# Mutating a minibinder against a cyclophilin TM1367-like protein

The target is a bacterial cyclophilin TM1367-like domain-containing protein.

Target sequence: MARGLFAATFCDIAKAKNHPDELEGEDNMARHITMQINGKIVVAELLDNKAPNVAAAFADSLPCKSFSTHAKFAGEELIVMMPFFCNPENEILNVKPGDIGFYPGRQTICIFYGDTQPFGKVSVFAKITKGLEHLKPAGQKILSKGPIPTTITLS

Starting binder sequence: SNEDVYLSGEDLRRYREVKKEVRAMKDKGEKGRALHDFFLARVEEYRPESGEAAQGAVDLVLEAVEELVL

Here is the predicted structure of the unmutated complex.
Amino acid sequence: MARGLFAATFCDIAKAKNHPDELEGEDNMARHITMQINGKIVVAELLDNKAPNVAAAFADSLPCKSFSTHAKFAGEELIVMMPFFCNPENEILNVKPGDIGFYPGRQTICIFYGDTQPFGKVSVFAKITKGLEHLKPAGQKILSKGPIPTTITLS
Amino acid sequence: SNEDVYLSGEDLRRYREVKKEVRAMKDKGEKGRALHDFFLARVEEYRPESGEAAQGAVDLVLEAVEELVL
Repeated sequence: MARGLFAATFCDIAKAKNHPDELEGEDNMARHITMQINGKIVVAELLDNKAPNVAAAFADSLPCKSFSTHAKFAGEELIVMMPFFCNPENEILNVKPGDIGFYPGRQTICIFYGDTQPFGKVSVFAKITKGLEHLKPAGQKILSKGPIPTTITLS
Repeated sequence: SNEDVYLSGEDLRRYREVKKEVRAMKDKGEKGRALHDFFLARVEEYRPESGEAAQGAVDLVLEAVEELVL
């Protein structure tokens, strides 16, 4: 088991995790991914500390071509089929706009961009830092015209 | 299911075929990249030449995958 991780986790988490994110709108030391959705750029920060295994599996699957579709009942949420599977991690029920979670039951990521009522927890592994405003128009287009091509790359 | 009532001819046949194939993949434990490759191949096969709009090929395949995958 990861012996050094337990020791570091107890002793230094507050020092390492809280300051860069709080002082900047974006953590320049964190890994980022770029999504092209509806002809627009959306950038997200990977939560390597909170969801290391999901974030790693996700990043290892990039670059990825897929399609964005829309939640039928859960509200303002895009759904993208992904080429990775991973066990749950950092499961959160009360997601916020900008959160990106993994749902193993469908092998999809869920991109939350507004009001949602998820039926269960999702493994939140990324948060949008730029371009969130592009997702409402994208969602409206998907709802009216069907799924759209989507690419995801490690930035 | 009630969703099957809304599907017609060709779409119903495609949906049933995809479900059978996904069930076979699930029985073999095939997920991850293999499941995604299957998804993309069926979406491309079912899409009209004019592109993404108007066709629900992605929804049809994703619905079939969602019902049968973990």

All structures and binding outcomes here are computed predictions, untested by experiment.

## Step 1: L62P

Leu62, in the binder's third helix, rests against target Thr69. Proline here is predicted to be severely damaging, and the variant cannot be placed reliably on the target. Proline lacks a backbone amide hydrogen and probably disrupts the helix. The starting design remains the reference, the best design so far, on which each step builds.

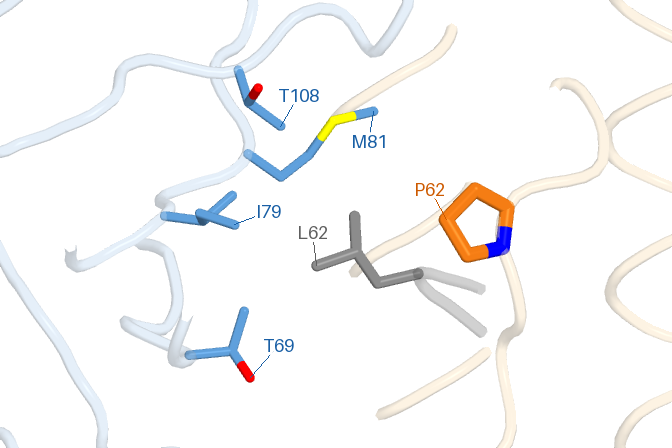
L62P overlaid on the earlier pose, with the old side chain gray, the new one orange, and target Thr69, Ile79, Met81 and Thr108 blue. In every panel, a dashed line is a polar contact in that particular model; the text counts only contacts that most of the models share.

## Step 2: V58S

Binder Val58, also in helix 3, touches target Phe67 and Pro147. The predicted effect of serine is strongly negative. Ser58 only grazes Pro147, and the binder shifts position. A small polar side chain is likely a poor partner for these two nonpolar rings, so valine stays.

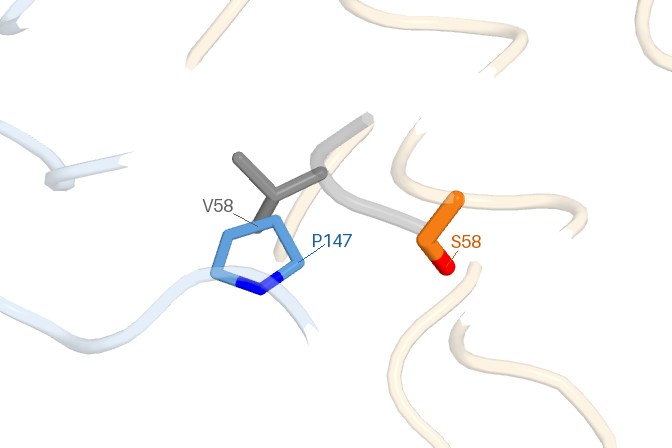
V58S beside target Pro147, with the old binder overlaid on the new pose.

## Step 3: F39Y+E66R

In the binder, Phe39 of helix 2 lies against target Phe67 and Met81, while Glu66 of helix 3 forms a salt bridge with target Arg106. The double mutant is a poorer predicted binder and is dropped.

In an altered pose, Tyr39 keeps only Met81, and Arg66 merely brushes target Ile79. Reversing the charge near Arg106 is a plausible cause, but the tyrosine's share cannot be separated.

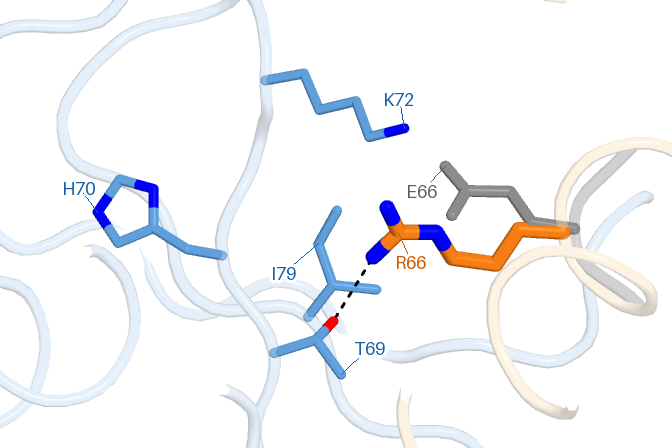
E66R with target Thr69, His70, Lys72 and Ile79, the old binder overlaid on the new pose.

## Step 4: L35Q

Leu35, in binder helix 2, contacts target Met81 and Gln107. Glutamine is predicted to be damaging. It hydrogen-bonds to Gln107 but leaves Met81, and the binder repositions. The new bond may not repay the cost of taking a polar amide out of water. Leucine is retained.

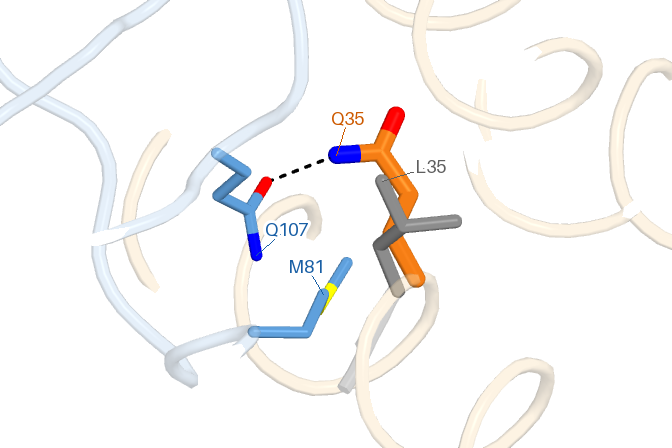
L35Q with target Met81 and Gln107.

## Step 5: R33K+L62F

Arg33, in binder helix 2, skims target Asp60, Ser61 and Pro83, and binder Leu62 touches target Thr69. Together the mutations are predicted to be advantageous, and both enter the reference.

Lys33 makes a backbone-to-backbone hydrogen bond with Pro83. Phe62 trades Thr69 for target Ile79, Met81, Arg106 and Thr108. Its broad ring plausibly covers surface that leucine cannot reach, although neither mutation is tested alone, so the credit belongs to the pair.

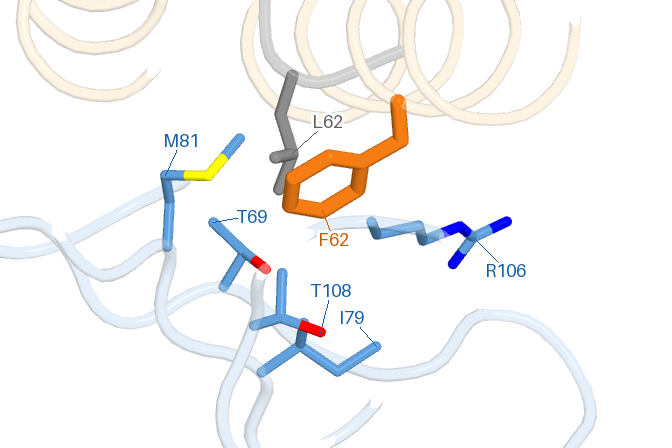
L62F with target Thr69, Ile79, Met81, Arg106 and Thr108.

## Step 6: V61F

Val61, in binder helix 3, has no consistent contact with the target. Phenylalanine gives a better predicted binder, which becomes the reference.

The ring only just reaches target Met81, too little to explain the gain directly. It may act by resettling other side chains: binder Leu35 and His36 gain packing against Met81 as binder Phe62 gives it up, and binder Gln55 meets target Thr69.

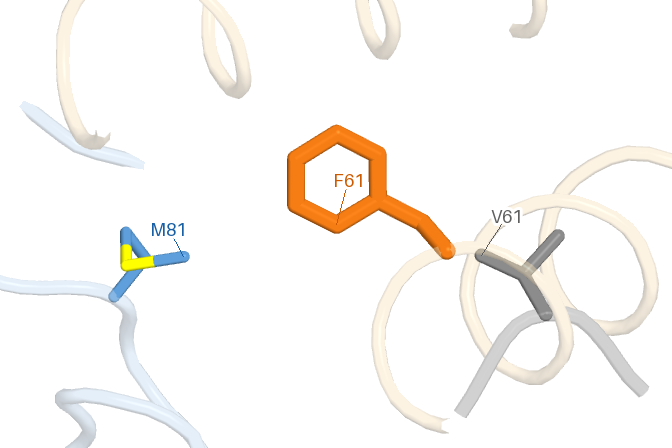
V61F beside target Met81.

## Step 7: H36F

His36, in binder helix 2, hydrogen-bonds to the target backbone at Lys65 and Met81 and nestles among Ser66, Met81, Met82 and Pro83. Replacing it with phenylalanine has a strongly negative predicted effect.

Phe36 keeps that packing and adds target Cys64, but its ring cannot make the hydrogen bonds. Binder Gln55 also loses its packing on the target. This particular pose seems to depend on histidine's polar contacts, and the reference is unchanged.

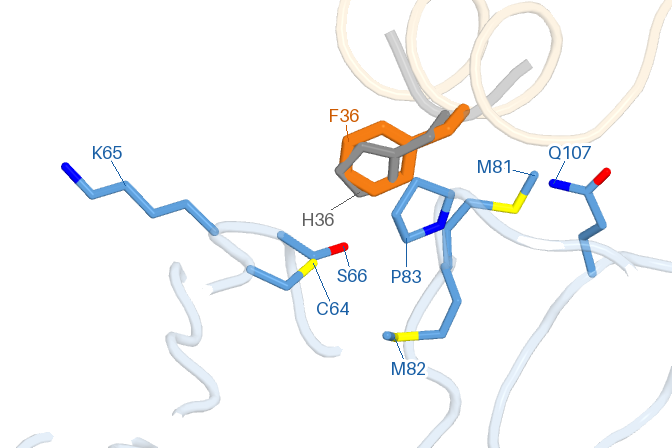
H36F with target Cys64, Lys65, Ser66, Met81, Met82, Pro83 and Gln107.

## Step 8: Q55D+F62Y

In binder helix 3, Gln55 touches target Thr69, Ile142 and Pro147 and hydrogen-bonds to the backbone of target His70. Binder Phe62 covers target Ile79, Arg106 and Thr108. The variant is a much poorer predicted binder and is discarded.

Tyr62 keeps the same partners, whereas Asp55 disengages. Losing glutamine's reach could be responsible, as could adding a hydroxyl to a packed site; this step cannot distinguish them.

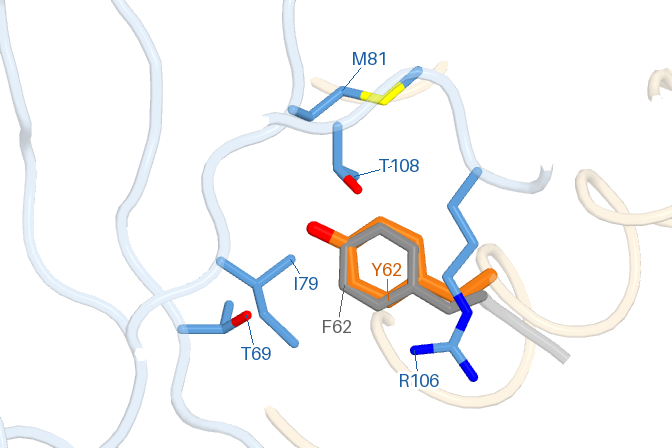
F62Y with target Thr69, Ile79, Met81, Arg106 and Thr108.

## Step 9: H36F+R47E

Binder His36 bonds to the target backbone at Lys65 and Met81, and Arg47, further along helix 2, leans on target Phe67 and Pro149. This pair is predicted to be highly damaging.

The binder moves, Glu47 loses touch with the target, and Phe36 contacts target Met81, Met82 and Pro83 without hydrogen bonds. H36F alone is already very costly in this reference, so the role of the charge reversal is unclear. Neither mutation is kept.

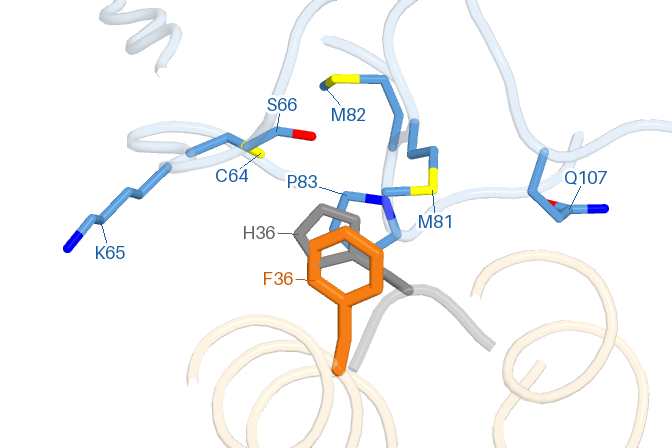
H36F in the double mutant, with target Cys64, Lys65, Ser66, Met81, Met82, Pro83 and Gln107.

## Step 10: V65L+L70Q

Val65 in binder helix 3 rests on target Arg106, and the binder's terminal Leu70 lightly touches target Phe85 and Gln107. The predicted effect is large and negative, so the reference stands.

Leu65 still meets Arg106, Gln70 has no lasting contact, and binder His36 and Gln55 lose some packing. Extra bulk at 65 or a more polar tail may unsettle the wider interface.

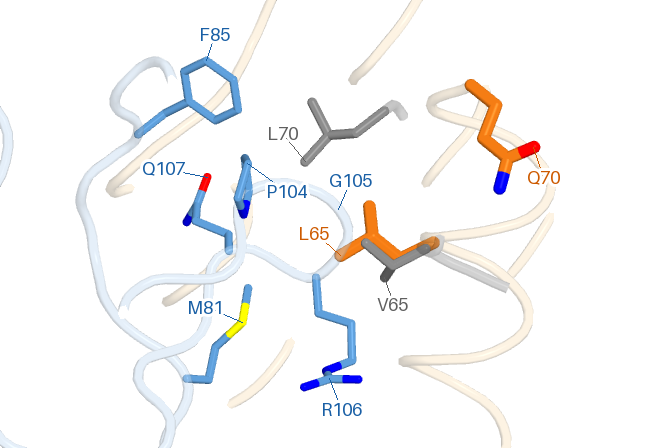
V65L+L70Q with target Met81, Phe85, Pro104, Gly105, Arg106 and Gln107.

## Step 11: V18L

Val18 belongs to binder helix 1 and makes no stable target contact. Leucine yields a poorer predicted binder and is not adopted. Leu18 does not engage the target either, so its contacts offer no explanation. Binder His36, Leu40 and Gln55 lose some packing, perhaps because the larger residue changes how the helices fit together.

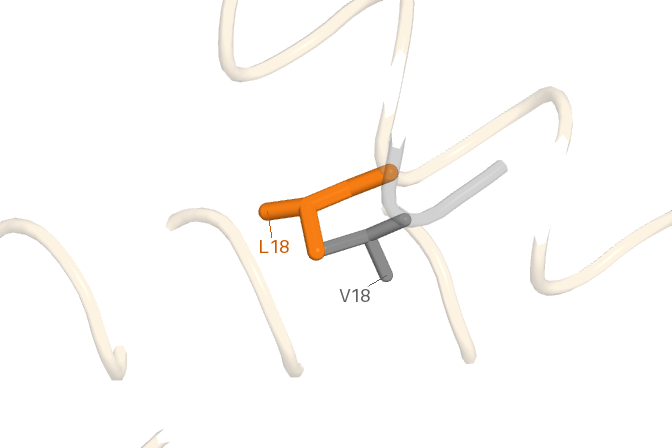
V18L, with no target residue near enough to draw.

## Step 12: G32A

Gly32, in binder helix 2, hydrogen-bonds through its backbone to target Gln107. Alanine is predicted to be highly advantageous and joins the reference.

Ala32 preserves the bond and adds packing against target Phe84 and Gln107. The binder settles into a new pose, in which its Lys28 meets target Phe85, its His36 bonds to target Ser66 and its Leu40 reaches target Lys65. Binder Lys31 and Leu35 lose their packing. The methyl group probably fills a small gap, and alanine also favors a helix more than glycine does.

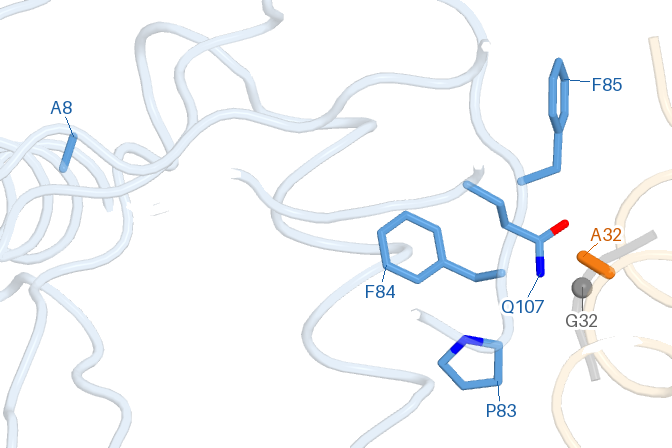
G32A with target Ala8, Pro83, Phe84, Phe85 and Gln107.

## Step 13: R47V

Binder Arg47 now touches target Phe67 and Pro149 and hydrogen-bonds to the backbone of target Pro147. Valine is predicted to be tolerated, with no clear gain, so arginine stays. Val47 retains only Phe67. Arginine's other contacts may add little here, possibly because holding a long, flexible side chain still has its own cost.

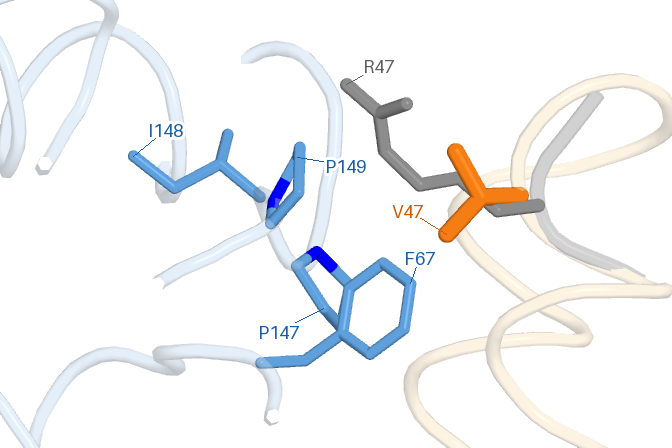
R47V with target Phe67, Pro147, Ile148 and Pro149.

## Step 14: V43W

Val43, in binder helix 2, sits against target Phe67. With tryptophan, the predicted effect is negative. Trp43 keeps Phe67 and reaches target Met81, but binder Arg47 loses its hold on the target. Since step 13 suggests that some of those contacts are dispensable, crowding around Phe67 may matter more. Valine remains.

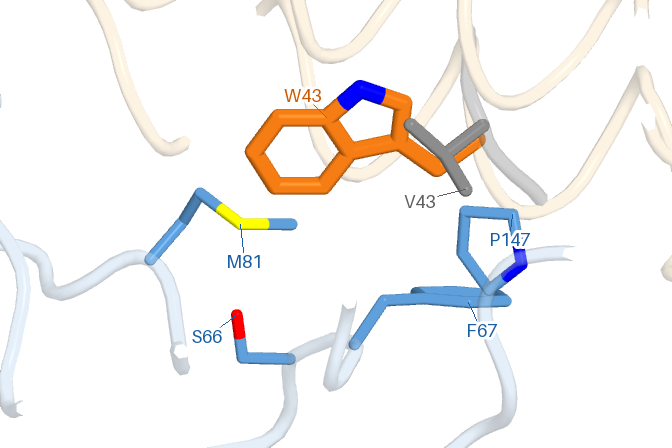
V43W with target Ser66, Phe67, Met81 and Pro147.

## Step 15: H36F

In the current reference, binder His36 hydrogen-bonds to target Ser66 and the Met81 backbone, and touches Met81, Met82 and Pro83. Phenylalanine is predicted to be tolerated, leaving the design about level, and is not carried forward.

Phe36 lies against all those residues without hydrogen bonds. The contrast with step 7 suggests that the pose adopted with binder Ala32 relies less on histidine's polarity. A mutation's effect can depend on the sequence around it.

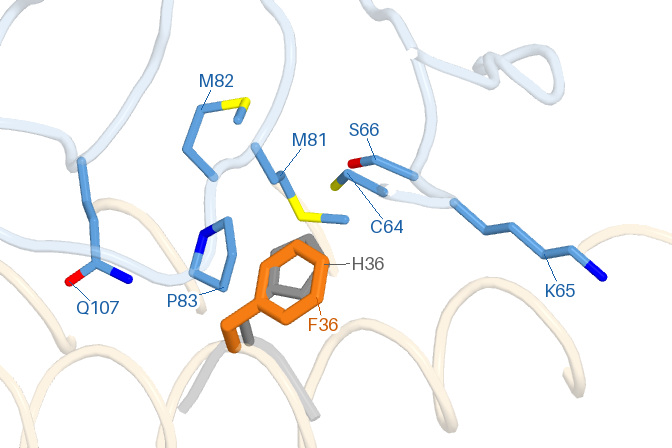
H36F near target Cys64, Lys65, Ser66, Met81, Met82, Pro83 and Gln107.

## Step 16: A32K

Binder Ala32 fits against target Phe84 and Gln107, with a backbone hydrogen bond to the latter. Lysine is predicted to be damaging, so alanine stays.

Lys32 bonds to the target backbone at Met82, Phe84 and Gln107 and adds packing on Pro83. However, binder Glu44 loses its salt bridge to target Lys65, and binder Phe61 and Val65 lose contacts. Accommodating a long, charged side chain here likely costs more than the new bonds return.

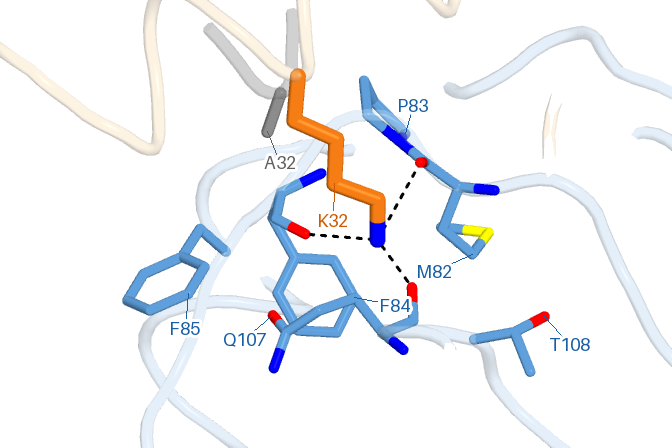
A32K with target Met82, Pro83, Phe84, Phe85, Gln107 and Thr108.

## Step 17: Q55D

Binder Gln55 now hydrogen-bonds to target Thr69 and touches target Pro147. The predicted effect of aspartate is roughly neutral, and the reference is retained. Asp55 reproduces both interactions, which probably explains the tolerance. This does not establish F62Y as the cause in step 8, where the pose differs and Asp55 disengages.

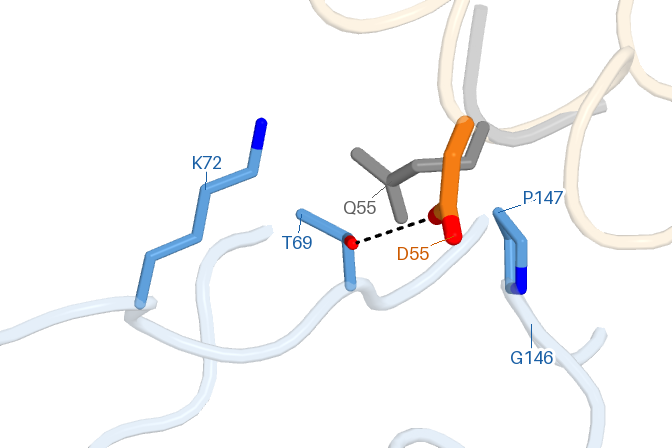
Q55D with target Thr69, Lys72, Gly146 and Pro147.

## The resulting design: G32A+R33K+V61F+L62F

The best design is the reference from step 12. It is a much better predicted binder than the starting design, and its interface is modelled with confidence.

Final sequence: SNEDVYLSGEDLRRYREVKKEVRAMKDKGEKAKALHDFFLARVEEYRPESGEAAQGAVDLFFEAVEELVL

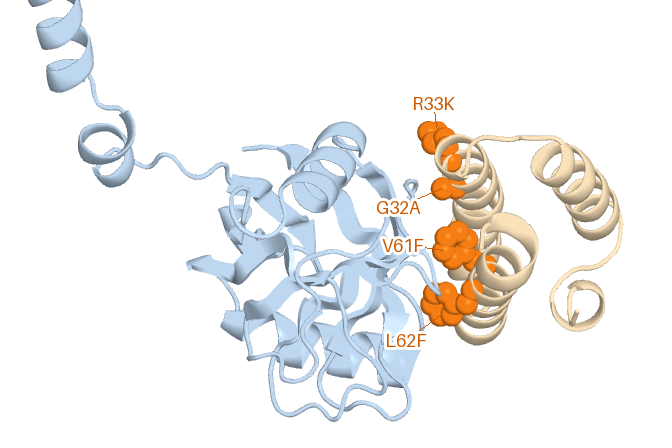
The final complex, with the target pale blue, the binder pale orange and the side chains of G32A+R33K+V61F+L62F as orange spheres.

## What this target wants from a binder

The predictions favor an interface carried by binder helices 2 and 3. On helix 2, the clearest preference is at position 32, where alanine, tucked against target Phe84 and Gln107, outperforms both glycine and lysine. Histidine is the safer ring at 36, supplying packing and hydrogen bonds around target Met81 in either pose. Binder Leu40, Val43 and Arg47 surround target Phe67, with valine preferred over tryptophan at 43 and also sufficient at 47.

On helix 3, the models favor nonpolar side chains: Val58 against target Pro147 and Met81, Phe61 against target Met81 and Gln107, and Phe62, introduced together with binder Lys33, over target Ile79, Arg106 and Thr108. In the final pose, position 55 accepts glutamine or aspartate as a partner for target Thr69. Binder Glu44 and Asp59 pair with target Lys65 and Lys72, respectively, though neither is tested by mutation.

The predictions disfavor proline at binder position 62, polar replacements for Leu35 or Val58, and excess bulk at 32, 43 or even 18, outside the interface. Charge reversals at 47 and 66 appear only in unfavorable pairs, so their individual costs remain uncertain.